Researcher: The target is a DUF6894 domain-containing protein from Methylobacterium: MTVPRDSRSRYRFHCTDGHVAIIDPKGLALADPTQVRFHAVEVALHAMERVGAGLDWSDWIVDVHDAQGRRVLLLAFREIMPLARAA

The starting binder is an antibody Fv: VH: EVQLVQSGAEVKKPGESLKISCKGSGYNFAYQPLGWVRQMPGKGLEWMGMILPALDLIYYSEKFKVQVTISADKSISTAYLQWSSLKASDTAMYYCARFFVVKILGFDYWGQGTLVTVSS VL: DIVMTQTPLSLSVTPGQPASISCRSSQSLLSFLGIESLHWYLQKPGQSPQLLIYEGSKRFSGVPDRFSGSGSGTDFTLKISRVEAEDVGVYYCMQGLMPPPTFGQGTKVEIK

A model of the two together, with the target as the first chain:
Amino acid sequence: MTVPRDSRSRYRFHCTDGHVAIIDPKGLALADPTQVRFHAVEVALHAMERVGAGLDWSDWIVDVHDAQGRRVLLLAFREIMPLARAA
Amino acid sequence: EVQLVQSGAEVKKPGESLKISCKGSGYNFAYQPLGWVRQMPGKGLEWMGMILPALDLIYYSEKFKVQVTISADKSISTAYLQWSSLKASDTAMYYCARFFVVKILGFDYWGQGTLVTVSS
Amino acid sequence: DIVMTQTPLSLSVTPGQPASISCRSSQSLLSFLGIESLHWYLQKPGQSPQLLIYEGSKRFSGVPDRFSGSGSGTDFTLKISRVEAEDVGVYYCMQGLMPPPTFGQGTKVEIK
């Protein structure tokens, strides 16, 4: 019997415009890059809805780091703003 | 209003292929994820996977990752769930549901279900 | 995966009486953006599931006010103030915080 290799890694989903940051202190354990991108989209949409519906998010990003602190995804809020408006 | 209409019930034999469909209307189909949920006879709900058509993002439950293929055709607002080789254990009700990612992070509208029966 | 545990698994209620269903998650469902990603569904006999309560306590469109949700973190409760015949079915809690989305086992509610 072999012990399965754990394919999940922990990722943190910080939001920033370069001046202000919303820090994800715990992150989430996710299994693959598609889950990481899905969650980054969710984070951006929730930030726009719950943190500041009247705030200009145009220069904001979701800055995703792995457990080693390396950036693995950078998602611009501008890319997903049409999804927020269409909803 | 938001509606999800699924293809009709299927009776199949083991080893056959199958593709079932879910057509969304009343919202911008491409911009909300659409998920597939299995309910085996007498059992609870199991998430199988989701697709966000606008970004070509598809992700699967680890359990179903090699069992099924999820796809969509944005031009006709339709998502698909397909098997290349059905097993008797695939006998179940299959639901599609819209995952309303903007406000809920959950399924708000569900299709009527497609009953798939696989037997010799 | 986040494990969702419902109690009781079965409930037999006299019409007009209240009912209460508990859902416990294996980890907090509060996101770092302050959102409780816990939802309640009813699956009536022979029907697809329908959303009742989202984000722990918010009623979905068209849901009667006899349904209410409460709780936070890991412990959540669905209450029906006066159970009616049309409320019969299986109730599921679900978390949407962390992939994969996961459901509780279901609570079957019957009229006695």

Where do they meet?

Modeller: All structures and binding effects here are computed estimates, untested by experiment. Binder residues carry HC (heavy chain) or LC (light chain), the rest are the target's, and numbering is sequential along each chain. The binder covers a helix running from Thr34 to Arg50. The HC also reaches Leu83, Ala86 and Ala87, and the LC reaches the loop around Ile23.

Researcher: HC Gln32 grazes Leu83 and Ala87, and HC Leu57 rests against Arg37 and Phe38. Does HC p.Gln32Trp + HC p.Leu57Ser retain, exceed or fall short of the starting baseline's binding?

Modeller: It is predicted to fall far short, with no reliable pose. Serine may give up useful packing, or tryptophan may crowd its loop; their effects cannot be separated.

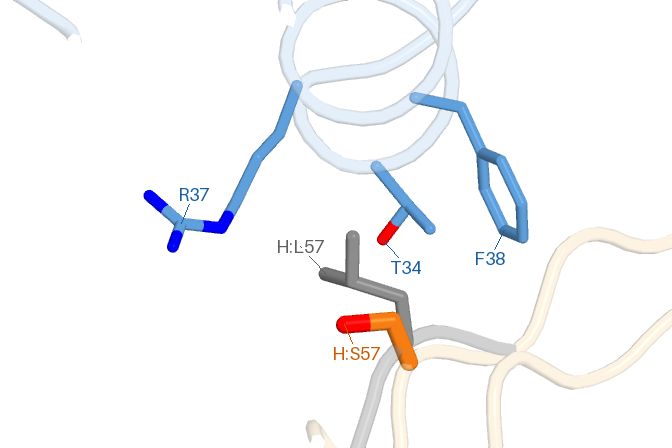
HC p.Leu57Ser, laid onto the baseline pose near Thr34, Arg37 and Phe38, with the old side chain gray, the new orange and target residues blue. These views use one predicted model apiece and draw its polar contacts as dashes; some don't hold up in repeat predictions, and the text doesn't count them.

Researcher: HC Tyr31 lies against Leu83 and Ala86. Does HC p.Tyr31Phe bind more tightly or more loosely?

Modeller: More loosely, by prediction, and its placement is uncertain. Only the hydroxyl is removed, which suggests that it matters, though the contacts do not show why.

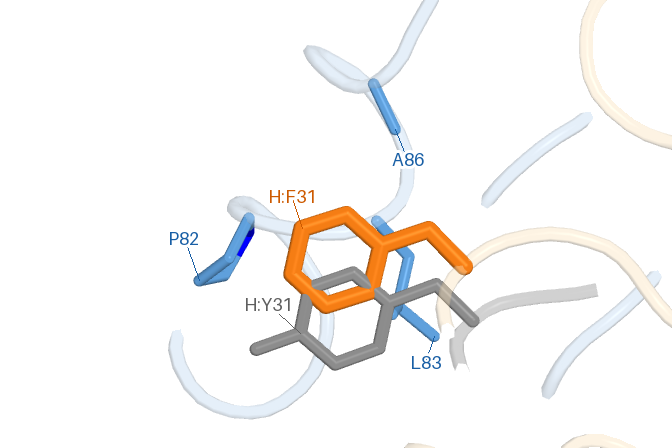
HC p.Tyr31Phe beside Pro82, Leu83 and Ala86.

Researcher: HC Leu55 brushes Arg37 and Val41. How does HC p.Leu55Arg compare with the baseline?

Modeller: It probably underperforms badly. No convincing complex emerges, perhaps because the new positive charge sits near Arg37.

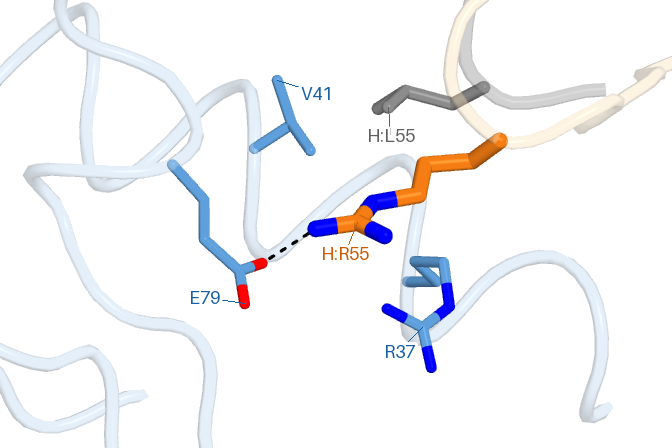
HC p.Leu55Arg with Arg37, Val41 and Glu79.

Researcher: LC Ile35 contacts His46 and Arg50. What does LC p.Ile35Gln do to complex formation?

Modeller: It is predicted to be strongly disfavoured, without a dependable pose. A polar amide may cover the histidine ring and arginine stem less well than isoleucine.

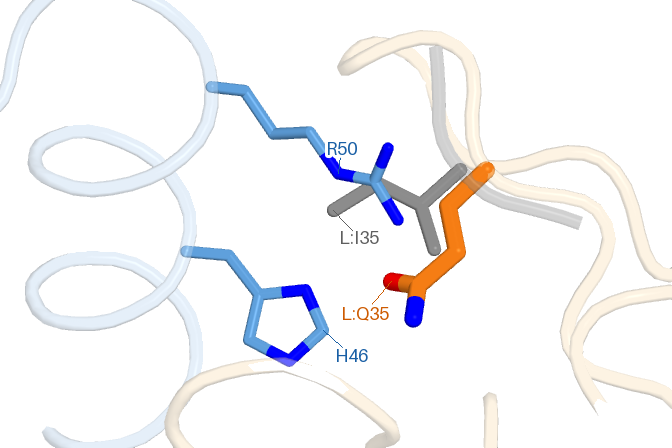
LC p.Ile35Gln beside His46 and Arg50.

Researcher: HC Tyr59 meets Thr34, Gln35 and Phe38, while HC Val102 meets Leu45 and Ala87. Does HC p.Tyr59His + HC p.Val102Ile retain baseline binding?

Modeller: Predicted binding falls far short, and the mutant cannot be placed reliably. The smaller, more polar histidine or the bulkier isoleucine could be responsible.

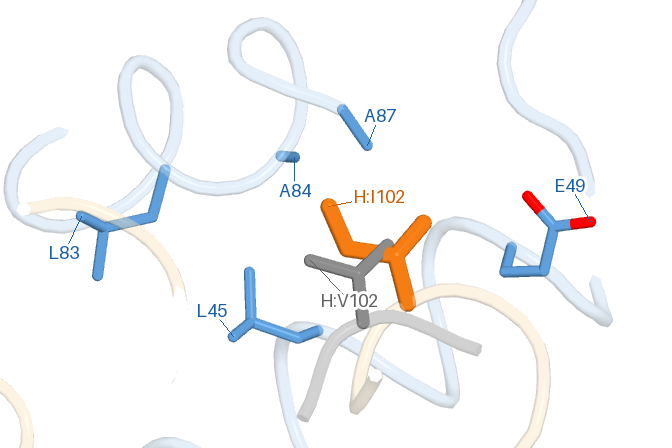
HC p.Val102Ile among Leu45, Glu49, Leu83 and Ala87.

Researcher: HC Gln32 only skims Leu83 and Ala87. Is binding tighter or looser with HC p.Gln32Tyr?

Modeller: Tighter, as modelled, so this becomes the baseline. The tyrosine merely grazes Ala86 and Ala87, leaving the gain unexplained by direct contacts.

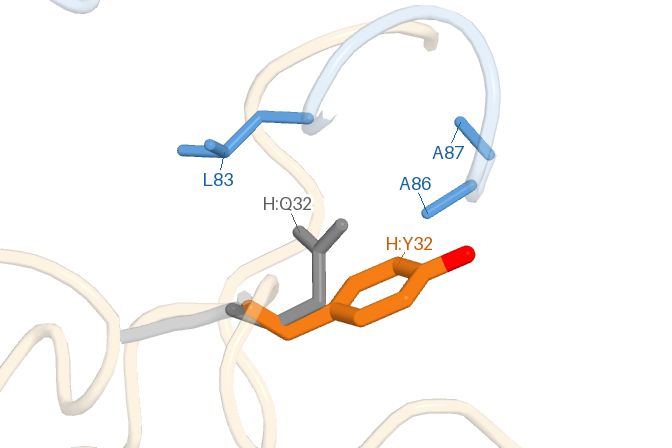
HC p.Gln32Tyr near Leu83, Ala86 and Ala87.

Researcher: LC Pro101 has no consistent contact with the target. How does LC p.Pro101Tyr compare?

Modeller: It probably matches the baseline, and is not kept. The tyrosine hydrogen-bonds to Glu42, LC Leu97 settles against Leu28, and LC Pro99 gains a backbone hydrogen bond with Arg8. Losing proline's rigidity may offset these additions.

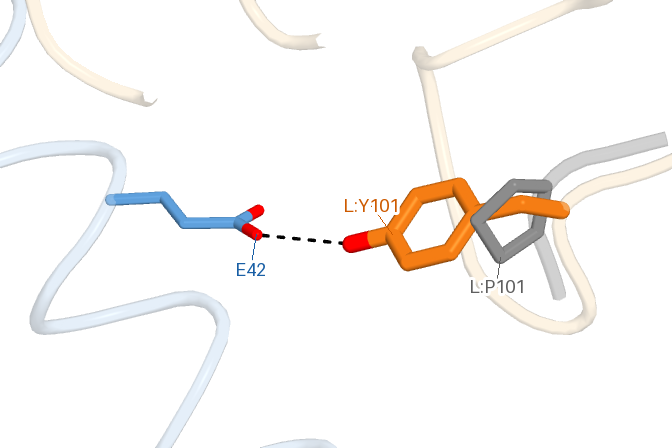
LC p.Pro101Tyr with Glu42.

Researcher: HC Tyr32 brushes Ala86 and Ala87, and HC Leu105 leans on His46. How does HC p.Tyr32Trp + HC p.Leu105Arg affect complex formation?

Modeller: The prediction strongly disfavours it and gives no trustworthy pose. Arginine may be costly to bury against His46, but both mutants containing HC Trp32 fare poorly, so either mutation could be responsible.

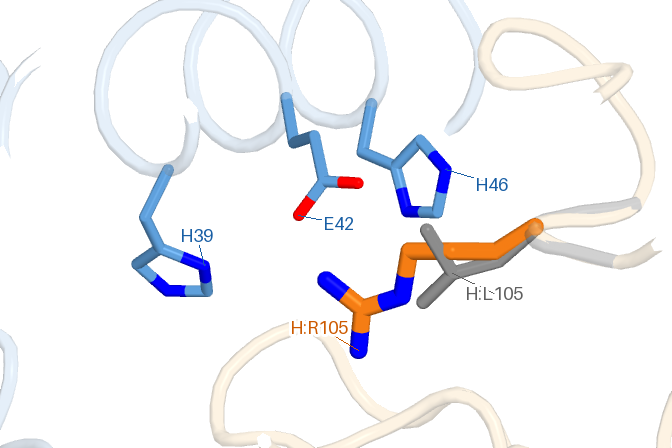
HC p.Leu105Arg near His39, Glu42 and His46.

Researcher: HC Leu55 now rests on Val41, and LC Phe32 on Ile22, Ile23, Asp24 and Val43. Does HC p.Leu55Ile + LC p.Phe32Ile retain baseline binding?

Modeller: It is expected to fall far short, with its position unresolved. Losing the broad aromatic ring is a plausible cause, though altered branching at HC position 55 may contribute.

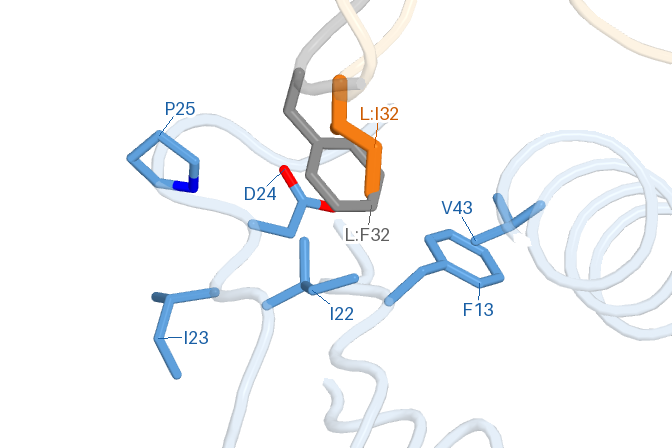
LC p.Phe32Ile among Ile22, Ile23, Asp24 and Val43.

Researcher: HC Val101 touches Glu42 and Leu45 and has a backbone hydrogen bond with His46. Does HC p.Val101Pro tighten or loosen binding?

Modeller: It loosens predicted binding. The Leu45 contact and hydrogen bond survive, but packing against Glu42 disappears, suggesting that proline covers less of the helix.

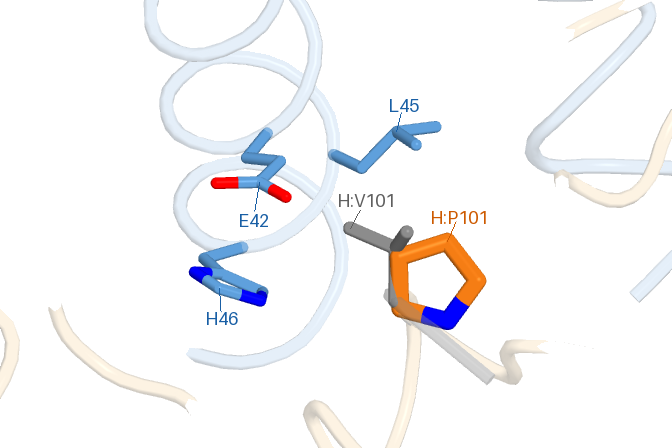
HC p.Val101Pro beside Glu42, Leu45 and His46.

Researcher: From that same valine, with the same contacts, how does HC p.Val101Ile compare?

Modeller: It probably outperforms the baseline, and replaces it. Isoleucine keeps valine's contacts and also reaches Phe38, so its extra carbon likely fills spare hydrophobic space.

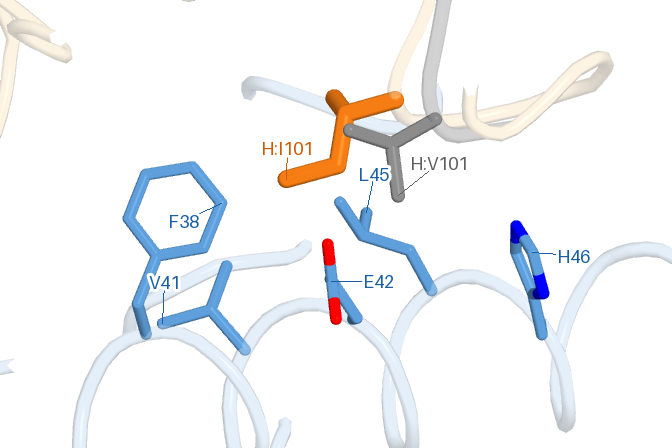
HC p.Val101Ile with Phe38, Glu42, Leu45 and His46.

Researcher: LC Phe32 now sits against Ile22, Ile23, Asp24, Pro25 and Val43. What does LC p.Phe32Tyr do to complex formation?

Modeller: It is predicted to be heavily disfavoured, with no credible pose. This largely nonpolar pocket may lack room or a partner for the hydroxyl.

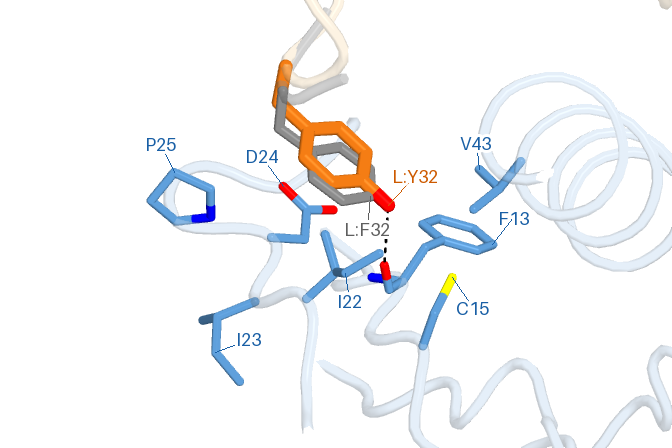
LC p.Phe32Tyr among Phe13, Cys15, Ile22, Pro25 and Val43.

Researcher: HC Leu57 still contacts Arg37 and Phe38. Does HC p.Leu57Arg retain, exceed or fall short of baseline binding?

Modeller: It falls far short in the prediction, and no clear arrangement emerges. Lost hydrophobic packing would fit the earlier serine mutant too, and repulsion from Arg37 may add to it.

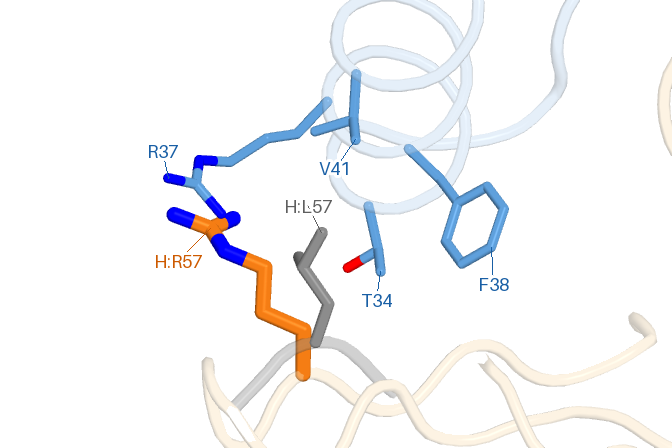
HC p.Leu57Arg, laid onto the baseline pose near Thr34, Arg37, Phe38 and Val41.

Researcher: HC Met50 lies against Phe38, while LC Leu97 skims Leu28, His39 and Glu42. Does HC p.Met50Phe + LC p.Leu97Trp bind more tightly or more loosely?

Modeller: More tightly, by prediction, and both mutations enter the baseline. HC Phe50 stays on Phe38. LC Trp97 spreads over His39, Glu42, Val43 and His46, with a backbone hydrogen bond to His39, although HC Val102 loses contact with Glu49. The wider coverage may help, but this pair alone cannot assign credit.

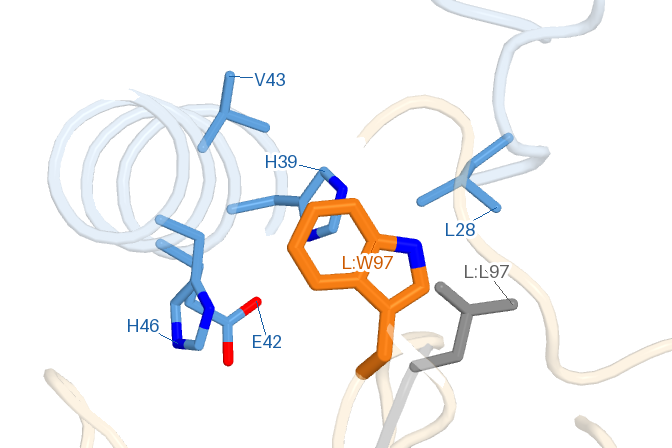
LC p.Leu97Trp with Leu28, His39, Glu42, Val43 and His46.

Researcher: With LC Trp97 covering those four helix residues, how does the reversion LC p.Trp97Leu compare?

Modeller: It probably underperforms by a wide margin, so tryptophan stays. Leucine only brushes Leu28 and His39, HC Val102 loses a backbone hydrogen bond with His46, and LC Pro99 loses its packing against His39. Because HC Phe50 remains, this isolates the tryptophan, whose large ring apparently supports neighbouring contacts too.

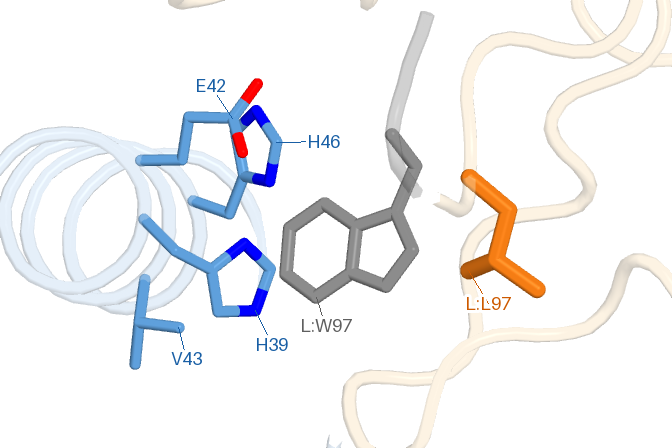
LC p.Trp97Leu beside His39, Glu42, Val43 and His46.

Researcher: HC Phe99 grazes Glu42, and LC Ser37 makes no lasting target contact. How does HC p.Phe99Leu + LC p.Ser37Asn affect complex formation?

Modeller: It is predicted to be strongly disfavoured. HC Leu99 reaches Phe38 and LC Asn37 makes no stable contact, while HC Val102 loses its hydrogen bond with His46 and LC Leu33 loses Val43 and Ala47. One or both original residues may hold the binding loops in shape.

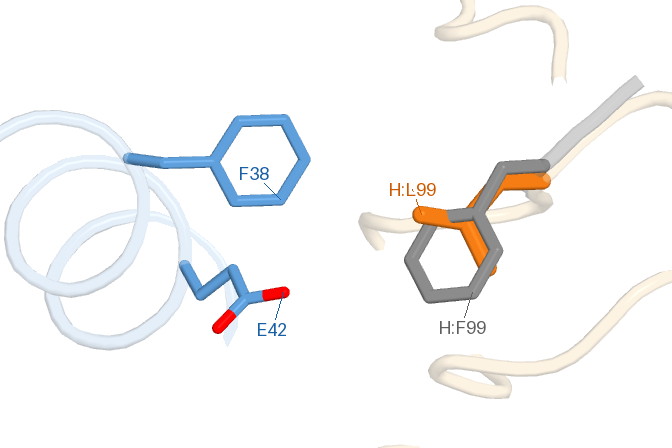
HC p.Phe99Leu near Phe38 and Glu42.

Researcher: Which design comes out best overall?

Modeller: The one carrying HC p.Gln32Tyr + HC p.Met50Phe + HC p.Val101Ile + LC p.Leu97Trp. Its predicted binding is far better than the start's, with moderate confidence in the interface.

Its sequence is: VH: EVQLVQSGAEVKKPGESLKISCKGSGYNFAYYPLGWVRQMPGKGLEWMGFILPALDLIYYSEKFKVQVTISADKSISTAYLQWSSLKASDTAMYYCARFFIVKILGFDYWGQGTLVTVSS VL: DIVMTQTPLSLSVTPGQPASISCRSSQSLLSFLGIESLHWYLQKPGQSPQLLIYEGSKRFSGVPDRFSGSGSGTDFTLKISRVEAEDVGVYYCMQGWMPPPTFGQGTKVEIK

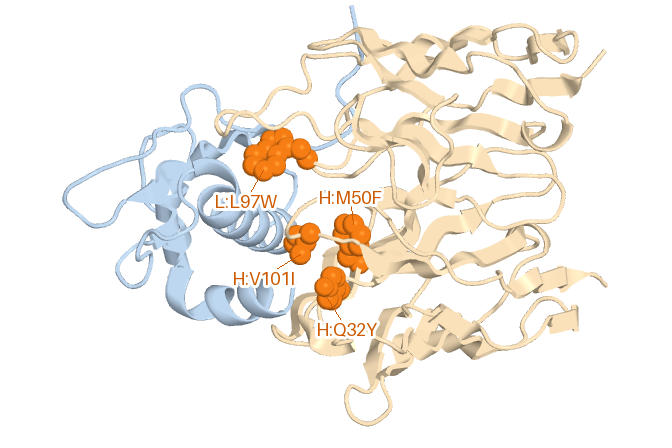
The final complex, with the target pale blue, the binder pale orange and side chains that differ from the start as orange spheres.

Researcher: What does this target want from a binder?

Modeller: The predictions favour closely fitted hydrophobic and aromatic side chains along its helix. The clearest cases are tryptophan at LC 97, spanning His39 to His46, and isoleucine at HC 101, against Phe38, Glu42 and Leu45. HC Phe50, HC Leu57 and HC Tyr59 surround Phe38, though HC Phe50 has no demonstrated benefit of its own. The predictions also favour phenylalanine at LC 32 beside Ile22 and Val43, isoleucine at LC 35 against His46 and Arg50, and tyrosines at HC 31 and HC 32 near the target's C terminus.

They argue against arginine near Arg37, glutamine at LC 35, proline at HC 101, and treating phenylalanine and tyrosine as interchangeable. Extra contacts alone do not guarantee better predicted binding.